The binder covered a largely helical surface of a DUF2267 domain-containing protein from Pontibacter. Isoleucine, leucine, phenylalanine and tryptophan side chains made part of this surface hydrophobic, while lysine, arginine and the polar residues of neighbouring loops offered charges and hydrogen bonds.

Target sequence: MAFNFEDKQKDAINLLKKVAEEMGTDDLNKAGRVFRAVLQAIRDRLPVNDAVHFAAQLPTIWKGIYYDQYDPAKVPVKIRSQQEWINFIRSKNAFAANNDFIRDCDIVESFQAVFKALHHCISAGELQKVKDAMHHEIQELLEV

Starting minibinder, 90 residues: DDDLLILLNLFVDDSDDPEVKYIFSKLKNVYEKYSKGEGSKEELKKLYKEAKKLVEEYIKRNAKKGSLSYKPIAEVMEVILAELEALINQ

Computed backbone of the complex, before any changes:
Amino acid sequence: MAFNFEDKQKDAINLLKKVAEEMGTDDLNKAGRVFRAVLQAIRDRLPVNDAVHFAAQLPTIWKGIYYDQYDPAKVPVKIRSQQEWINFIRSKNAFAANNDFIRDCDIVESFQAVFKALHHCISAGELQKVKDAMHHEIQELLEV
Amino acid sequence: DDDLLILLNLFVDDSDDPEVKYIFSKLKNVYEKYSKGEGSKEELKKLYKEAKKLVEEYIKRNAKKGSLSYKPIAEVMEVILAELEALINQ
Repeated sequence: MAFNFEDKQKDAINLLKKVAEEMGTDDLNKAGRVFRAVLQAIRDRLPVNDAVHFAAQLPTIWKGIYYDQYDPAKVPVKIRSQQEWINFIRSKNAFAANNDFIRDCDIVESFQAVFKALHHCISAGELQKVKDAMHHEIQELLEV
Repeated sequence: DDDLLILLNLFVDDSDDPEVKYIFSKLKNVYEKYSKGEGSKEELKKLYKEAKKLVEEYIKRNAKKGSLSYKPIAEVMEVILAELEALINQ
């Protein structure tokens, strides 16, 4: 019996459904691609210690995705404008870039949706660290 | 709805690591055949053992690199292997 997996699957899917809800979609595959791209963008924007503390609060499966190809020697990535952030998120998933993020506003809305959904599992203190790491134009996107 | 398939596709379709994509594609193949009722129990066990071997080698290779970032994804691989074993043997 793999009941340990059942809980991990349930936690991962529940978070994914919350992301989809905030995006206004019932397409869980799209929500997953979007969530991956945003998570990995946040990961690389954060200094290593903050990135580790953030990930500790993710469900197991999403933590695995978050750390996929993580290179602590290349972080934190310097982001100097809202446009650079949009471009960085777009760069995290080629399929999503061509299918899910057709317009820049789609990326902005996706980032906002993911950040709202993360309140389900990430403490307010850790989310504030993510917000504080961002350029002020990006912080303004998260004032909702 | 097939929650495990959704989760497997997050790795197969979207990982930037070719080794991760390959391993999860093998895990996905076992699960898809199981879920469709394709292949004998013995054929599924053989495919499972092949996937398990790939996971073991992935862990060995990455343990030598000094970075610990592989451990969370290796845990995902291991919990999925345990689920597949349980499904095949029920």

The binder's first helix lay against target residues including Ile13, Trp62 and Ile65, and the loop after it reached the target's Arg36 and Asp68. Its fourth helix met the target's Phe5, Lys8, Thr60 and Ile61, among others.

All structures and binding outcomes here were predicted by computer, not measured. Each variant carried substitutions in the binder and was compared with the baseline, the best design up to that point.

## Variant 1: positions 7, 15 and 76

Changing leucine 7 to tyrosine, serine 15 to tyrosine and valine 76 to asparagine left a far weaker predicted binder. Tyr7 lost leucine's contacts with the target's Ala12 and Ile13 and picked up Phe5. Tyr15 exchanged a hydrogen bond to target Asp68 for one to the Gly64 backbone, and Asn76 bonded to the backbone of target Thr60 and Ile61. The new hydrogen bonds may not have repaid the disturbed hydrophobic fit, though no substitution could be blamed individually.

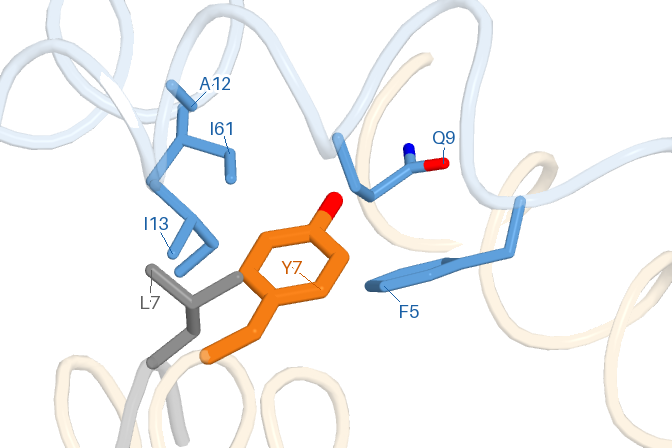
Leucine 7 to tyrosine, with the old side chain in gray, the new in orange, and target Phe5, Gln9, Ala12, Ile13 and Ile61 in blue. Throughout, dashed lines are the polar contacts of just the one model drawn; some don't hold up in repeat predictions, and the text doesn't count them.

## Variant 2: position 15

With serine 15 changed to phenylalanine, the binder was predicted to fall far short of the baseline. Serine's hydrogen bond to target Asp68 disappeared, and the ring lay against target Ile65 and Asp68. The binder's Asp16 also replaced Asp17 beside that acidic residue. In this arrangement of the loop, a nonpolar ring was probably a poor partner for the carboxylate.

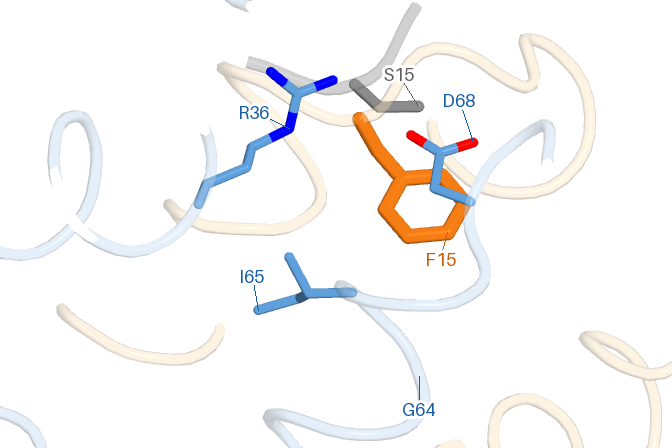
Serine 15 to phenylalanine, with target Arg36, Gly64, Ile65 and Asp68.

## Variant 3: position 21

Lysine 21 to arginine left predicted affinity about where it was, and the substitution was not kept. Neither side chain, on the binder's second helix, made a lasting contact with the target, so exchanging one positive residue for another presumably had little to act on.

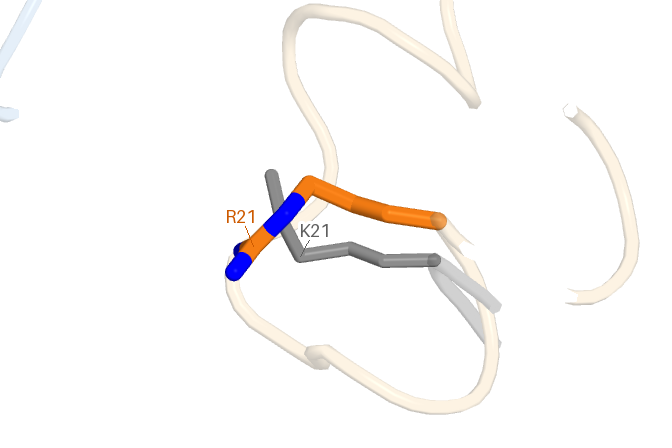
Lysine 21 to arginine, with no target residue near enough to be drawn.

## Variant 4: positions 7, 76 and 83

For leucine 7 to isoleucine, valine 76 to isoleucine and glutamate 83 to lysine, computed affinity was lower than the baseline's. Ile7 no longer reached target Ala12, while Ile76 retained valine's partners. Lys83 stayed against target Phe5 and added a salt bridge to Glu6. Isoleucine branches closer to the backbone than leucine and is larger than valine, so altered shape may have outweighed the new charge pair.

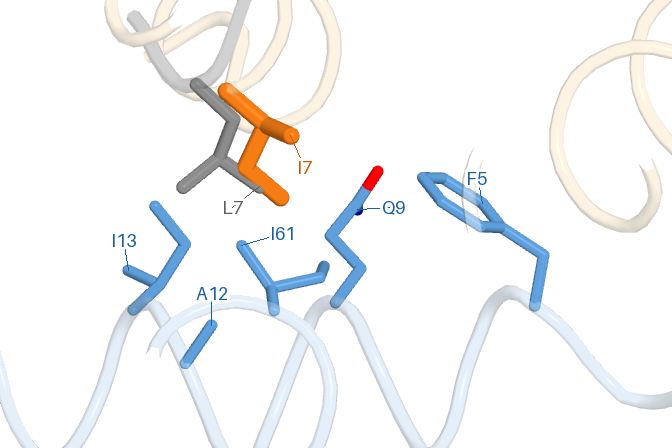
Leucine 7 to isoleucine, with target Phe5, Gln9, Ala12, Ile13 and Ile61.

## Variant 5: positions 16, 67 and 79

Introducing aspartate 16 to glycine, serine 67 to asparagine and valine 79 to isoleucine brought an improvement in predicted binding, and all three entered the baseline. Asp16 had only grazed the target, whereas Gly16 made a backbone hydrogen bond to target Gln69. Glycine also removed a negative charge near target Asp68 and may have let the loop bend more freely.

Asn67 brushed target Tyr70 and Pro72, where serine had no regular partner. Ile79 kept valine's contacts with target Phe5 and Lys8 and, being one carbon larger, reached Ile61. Both the freer loop and the fuller packing were plausible contributors.

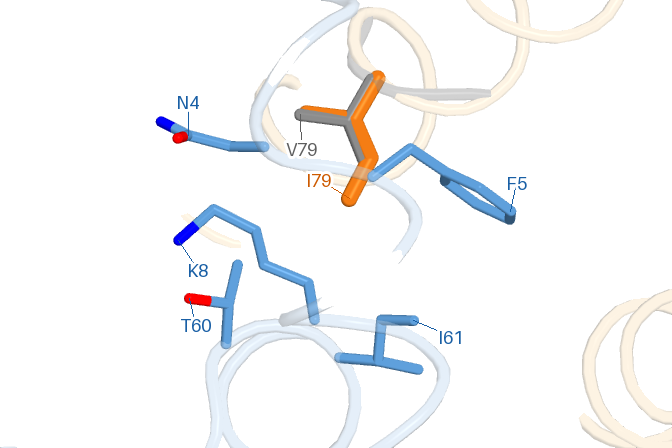
Valine 79 to isoleucine, with target Asn4, Phe5, Lys8, Thr60 and Ile61.

## Variant 6: position 76

Valine 76 to methionine made the binder much weaker in the prediction. Methionine rested on target Ile61 as valine had, but the binder's Ile73 lost contact with target Gly64, and its Ile79 with target Ile61. The longer side chain may have kept the fourth helix from seating closely.

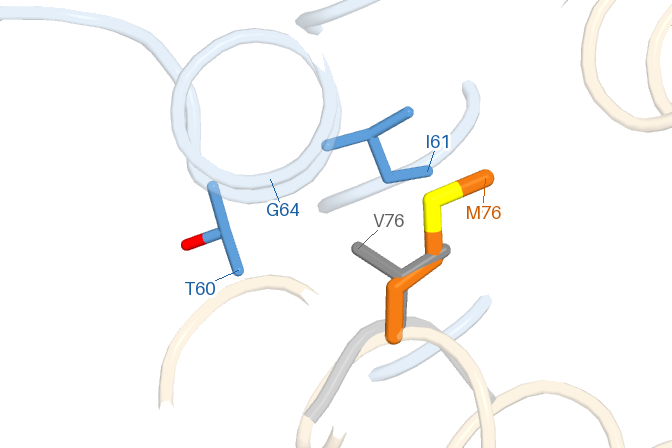
Valine 76 to methionine, with target Thr60, Ile61 and Gly64.

## Variant 7: positions 9, 11 and 69

A binder carrying asparagine 9 to tyrosine, phenylalanine 11 to tyrosine and serine 69 to asparagine was expected to underperform the baseline by a wide margin. Position 9 lost its glancing contact with target Asn29. Tyr11 remained on target Ile65 and hydrogen bonded to the backbone there and at Ile61, while Asn69 added a bond to the backbone of target Tyr70. Burying a hydroxyl at position 11 may have cost more than it returned, but the three effects were not separated.

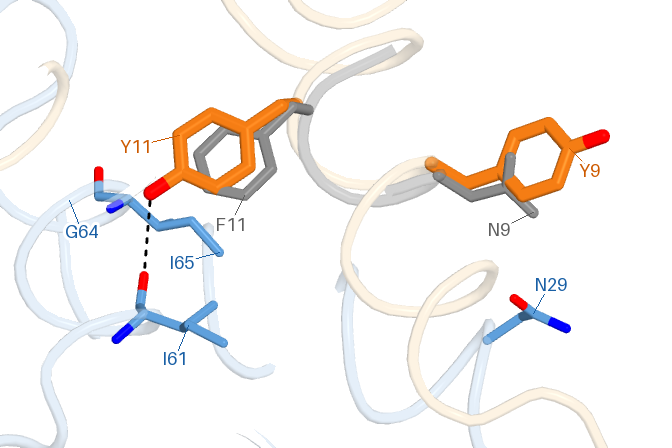
Phenylalanine 11 to tyrosine and asparagine 9 to tyrosine, with target Asn29, Ile61, Gly64 and Ile65.

## Variant 8: position 14

Aspartate 14 to serine had little effect on modelled affinity and was not carried forward. This loop residue stopped touching target Arg33 but still lay against Arg36 and kept its backbone hydrogen bond to it. The negative charge therefore seemed dispensable, even beside arginines.

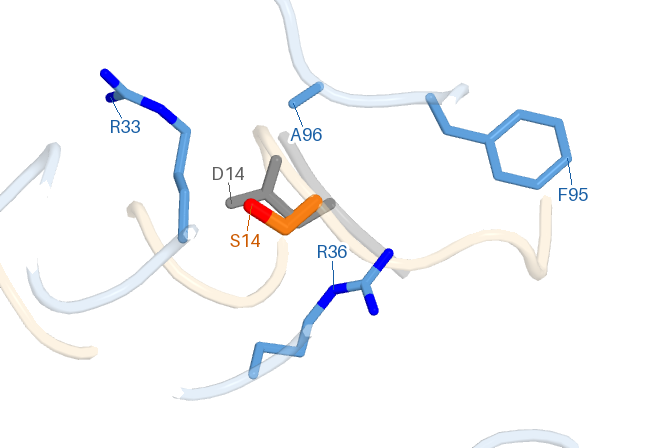
Aspartate 14 to serine, with target Arg33, Arg36, Phe95 and Ala96.

## Variant 9: position 76

For valine 76 to threonine, predicted affinity was far below that of the baseline. Both residues sat against target Ile61, so the contacts alone did not explain the drop. Threonine has nearly valine's shape but replaces a methyl with a hydroxyl, which suggested a penalty for taking a polar group out of water and pressing it against a hydrocarbon.

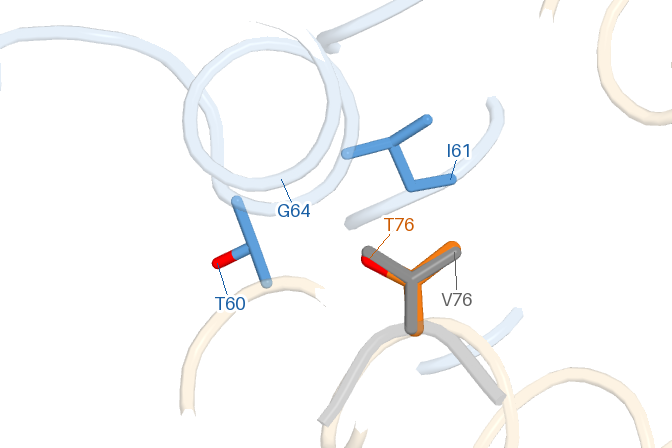
Valine 76 to threonine, with target Thr60, Ile61 and Gly64.

## Variant 10: position 11

Changing phenylalanine 11 to arginine produced a steep decline in computed binding. Arginine stayed on target Ile65 and gained a salt bridge to Asp68 and a hydrogen bond to the Gly64 backbone. It also brought positive charge close to target Arg36, and the binder's Asp14 and Ser15 lost their hydrogen bonds to the target. Repulsion, loop disturbance and loss of the ring probably outweighed the salt bridge.

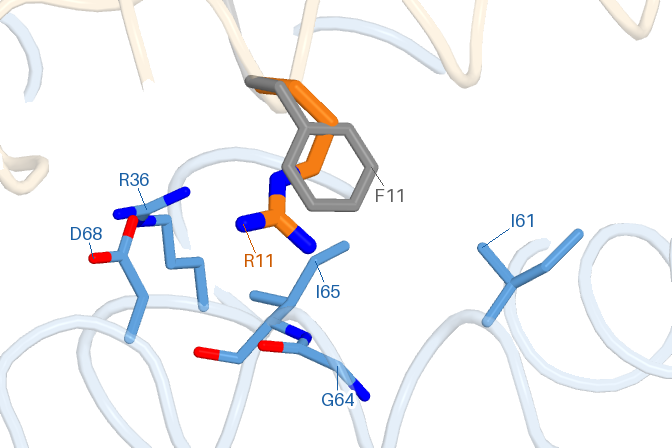
Phenylalanine 11 to arginine, with target Arg36, Ile61, Gly64, Ile65 and Asp68.

## Variant 11: position 72

Proline 72 to histidine gave a binder predicted to be about equally good, and proline stayed. On the fourth helix, both residues leaned on target Lys63 and Tyr67. That such different rings fared alike suggested a tolerant part of the interface.

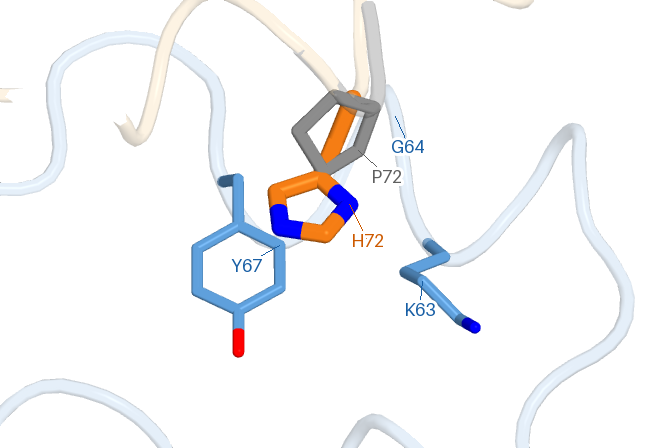
Proline 72 to histidine, with target Lys63, Gly64 and Tyr67.

## Variant 12: position 79

With isoleucine 79 changed to glutamate, the binder was predicted to trail the baseline. Glutamate still touched target Phe5 and Lys8, and both it and the binder's Glu75 formed salt bridges with that lysine. However, position 79 lost target Ile61. Charge pairs must compete with water, and these apparently did not make up for the hydrophobic side chain.

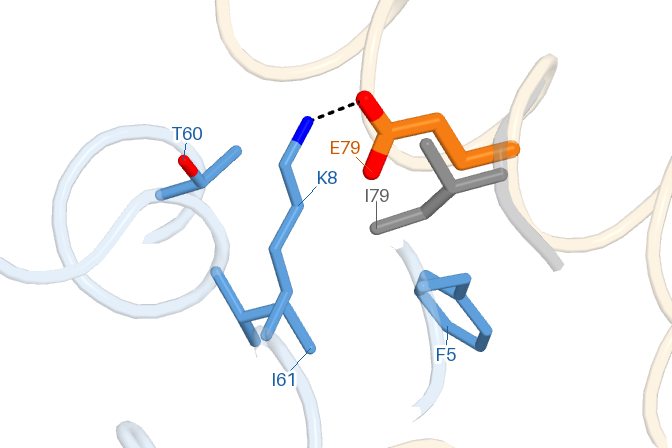
Isoleucine 79 to glutamate, with target Phe5, Lys8, Thr60 and Ile61.

## Variant 13: position 7

Leucine 7 to lysine sharply weakened predicted affinity. Lysine kept target Ile13 and Ile61 but lost Gln9 and Ala12, and the binder's Leu4 came away from target Phe5. An unbranched, charged side chain was probably a poor match, in both shape and polarity, for the space between the target's isoleucines.

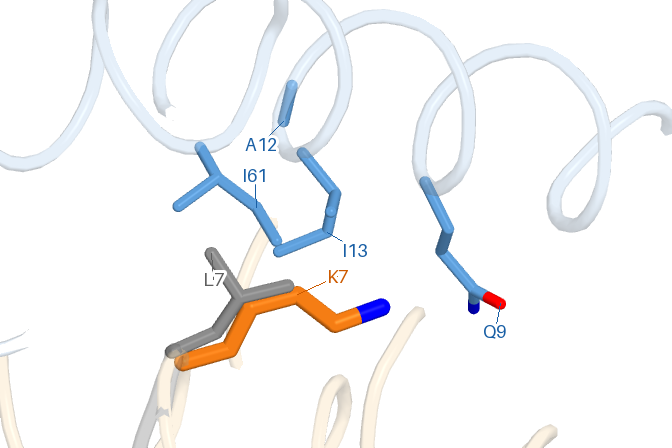
Leucine 7 to lysine, with target Gln9, Ala12, Ile13 and Ile61.

## Variant 14: positions 11, 14 and 79

For phenylalanine 11 to isoleucine, aspartate 14 to serine and isoleucine 79 to valine, modelled affinity was below the baseline's. Ile11 still met target Ile65, Ser14 kept target Arg36 but not Arg33, and Val79 fell short of target Ile61. Since the serine had made little difference alone, the smaller hydrophobic residues at 11 and 79 were the likelier causes.

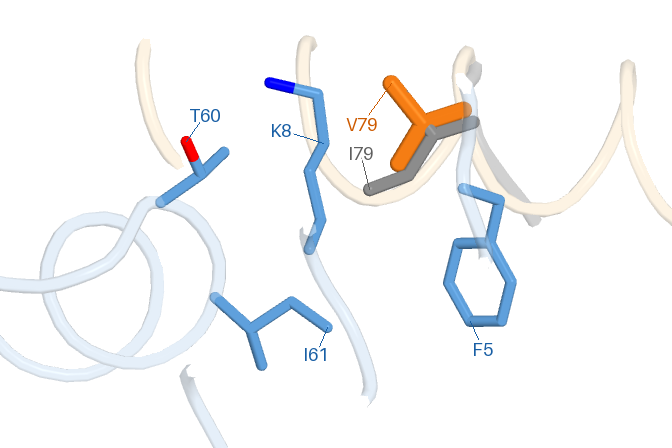
Isoleucine 79 to valine, with target Phe5, Lys8, Thr60 and Ile61.

## Variant 15: position 79

Introducing isoleucine 79 to glutamine led to a decline in predicted binding. Like glutamate, glutamine held on to target Phe5 and Lys8 but lost Ile61. Because the neutral and charged replacements both fared worse, reduced hydrophobic character was a more economical explanation than charge.

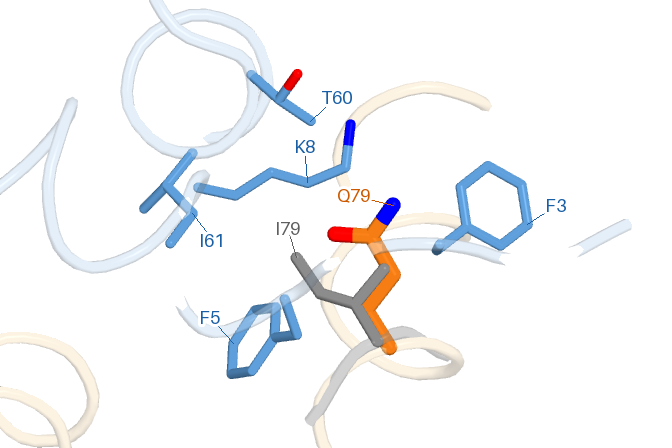
Isoleucine 79 to glutamine, with target Phe3, Phe5, Lys8, Thr60 and Ile61.

## Variant 16: position 11

Phenylalanine 11 to valine left a binder computed to be far weaker. Valine still touched target Ile65, but the binder's Ile73 lost target Asp68 and its Ile79 lost target Ile61. Being nonpolar was evidently not enough here, and the ring's bulk may have helped position the fourth helix as well.

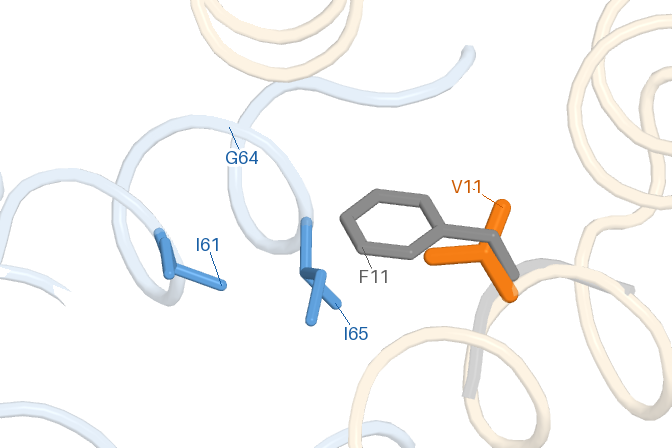
Phenylalanine 11 to valine, with target Ile61, Gly64 and Ile65.

## Variant 17: position 15

With serine 15 changed to phenylalanine, the binder was predicted to outbind the baseline, and the substitution was kept. The hydrogen bond from serine to target Asp68 was again lost, but this time the ring settled on the target's loop residues Asn93 and Ala94. Binder Asp13 gained a salt bridge to target Arg36 and binder Asp17 a backbone hydrogen bond to target Asp68, while binder Asp14 and Gly16 gave up their backbone bonds.

The same substitution had fared badly in variant 2, before Gly16, Asn67 and Ile79 were present. The adjacent glycine plausibly let the loop carry the ring to a more suitable site, although no variant isolated that effect.

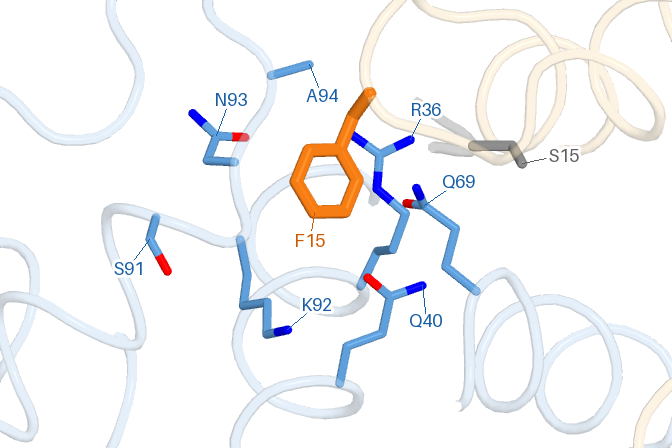
Serine 15 to phenylalanine, with the old binder laid onto the new pose, near target Arg36, Gln69, Lys92, Asn93 and Ala94.

## Variant 18: positions 10, 17 and 73

Leucine 10 to glutamine, aspartate 17 to tryptophan and isoleucine 73 to arginine together greatly weakened predicted affinity. Gln10 gained hydrogen bonds to target Asn29 and the Arg33 backbone but lost Ile65. Trp17 gave up the backbone bond to target Asp68, with which Arg73 formed a salt bridge. The binder's Phe11 also came off target Gly64 and Ile65, so the combination seemed to trade hydrophobic packing for less valuable polar contacts.

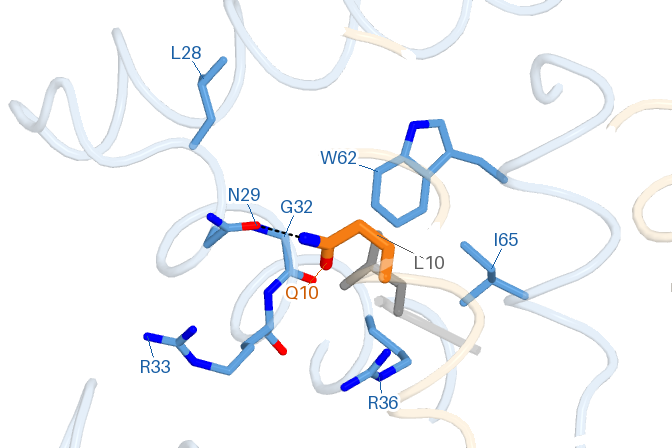
Leucine 10 to glutamine, with target Asn29, Gly32, Arg33, Arg36, Trp62 and Ile65.

## What the predictions favored

The best design was variant 17, predicted to bind better than the start. It carried serine 15 to phenylalanine, aspartate 16 to glycine, serine 67 to asparagine and valine 79 to isoleucine.

Final sequence: DDDLLILLNLFVDDFGDPEVKYIFSKLKNVYEKYSKGEGSKEELKKLYKEAKKLVEEYIKRNAKKGNLSYKPIAEVMEIILAELEALINQ

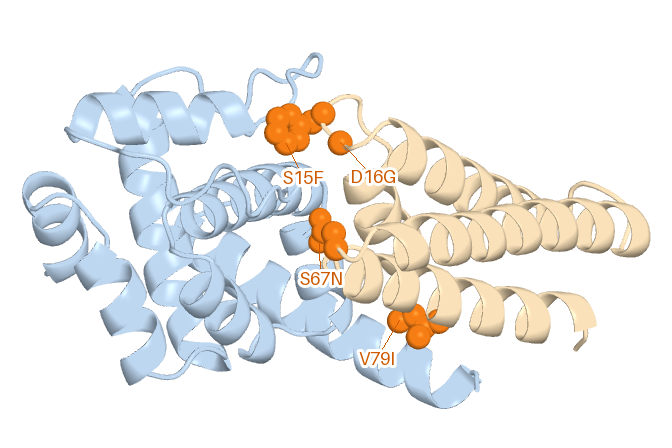
The final complex, with the target in pale blue, the binder in pale orange and the side chains that differ from the start as orange spheres.

The predictions favored closely fitted hydrophobic side chains over the target's Phe5, Ile13, Ile61 and Ile65. On the binder's first helix, that meant leucine at 7, a large nonpolar ring at 11 and probably leucine at 10, which was only replaced in combination. On the fourth helix, it meant small, nonpolar valine at 76 and a hydrophobic residue such as isoleucine at 79. Phenylalanine at 15 was favored only in the background containing Gly16, Asn67 and Ile79, where it reached target Asn93 and Ala94.

Binder positions 14, 21 and 72 tolerated the substitutions tried. The predictions argued against charged or polar residues at 7, 11, 76 and 79, a smaller side chain at 11 and a longer one at 76, and against giving up this hydrophobic fit for an extra hydrogen bond or salt bridge.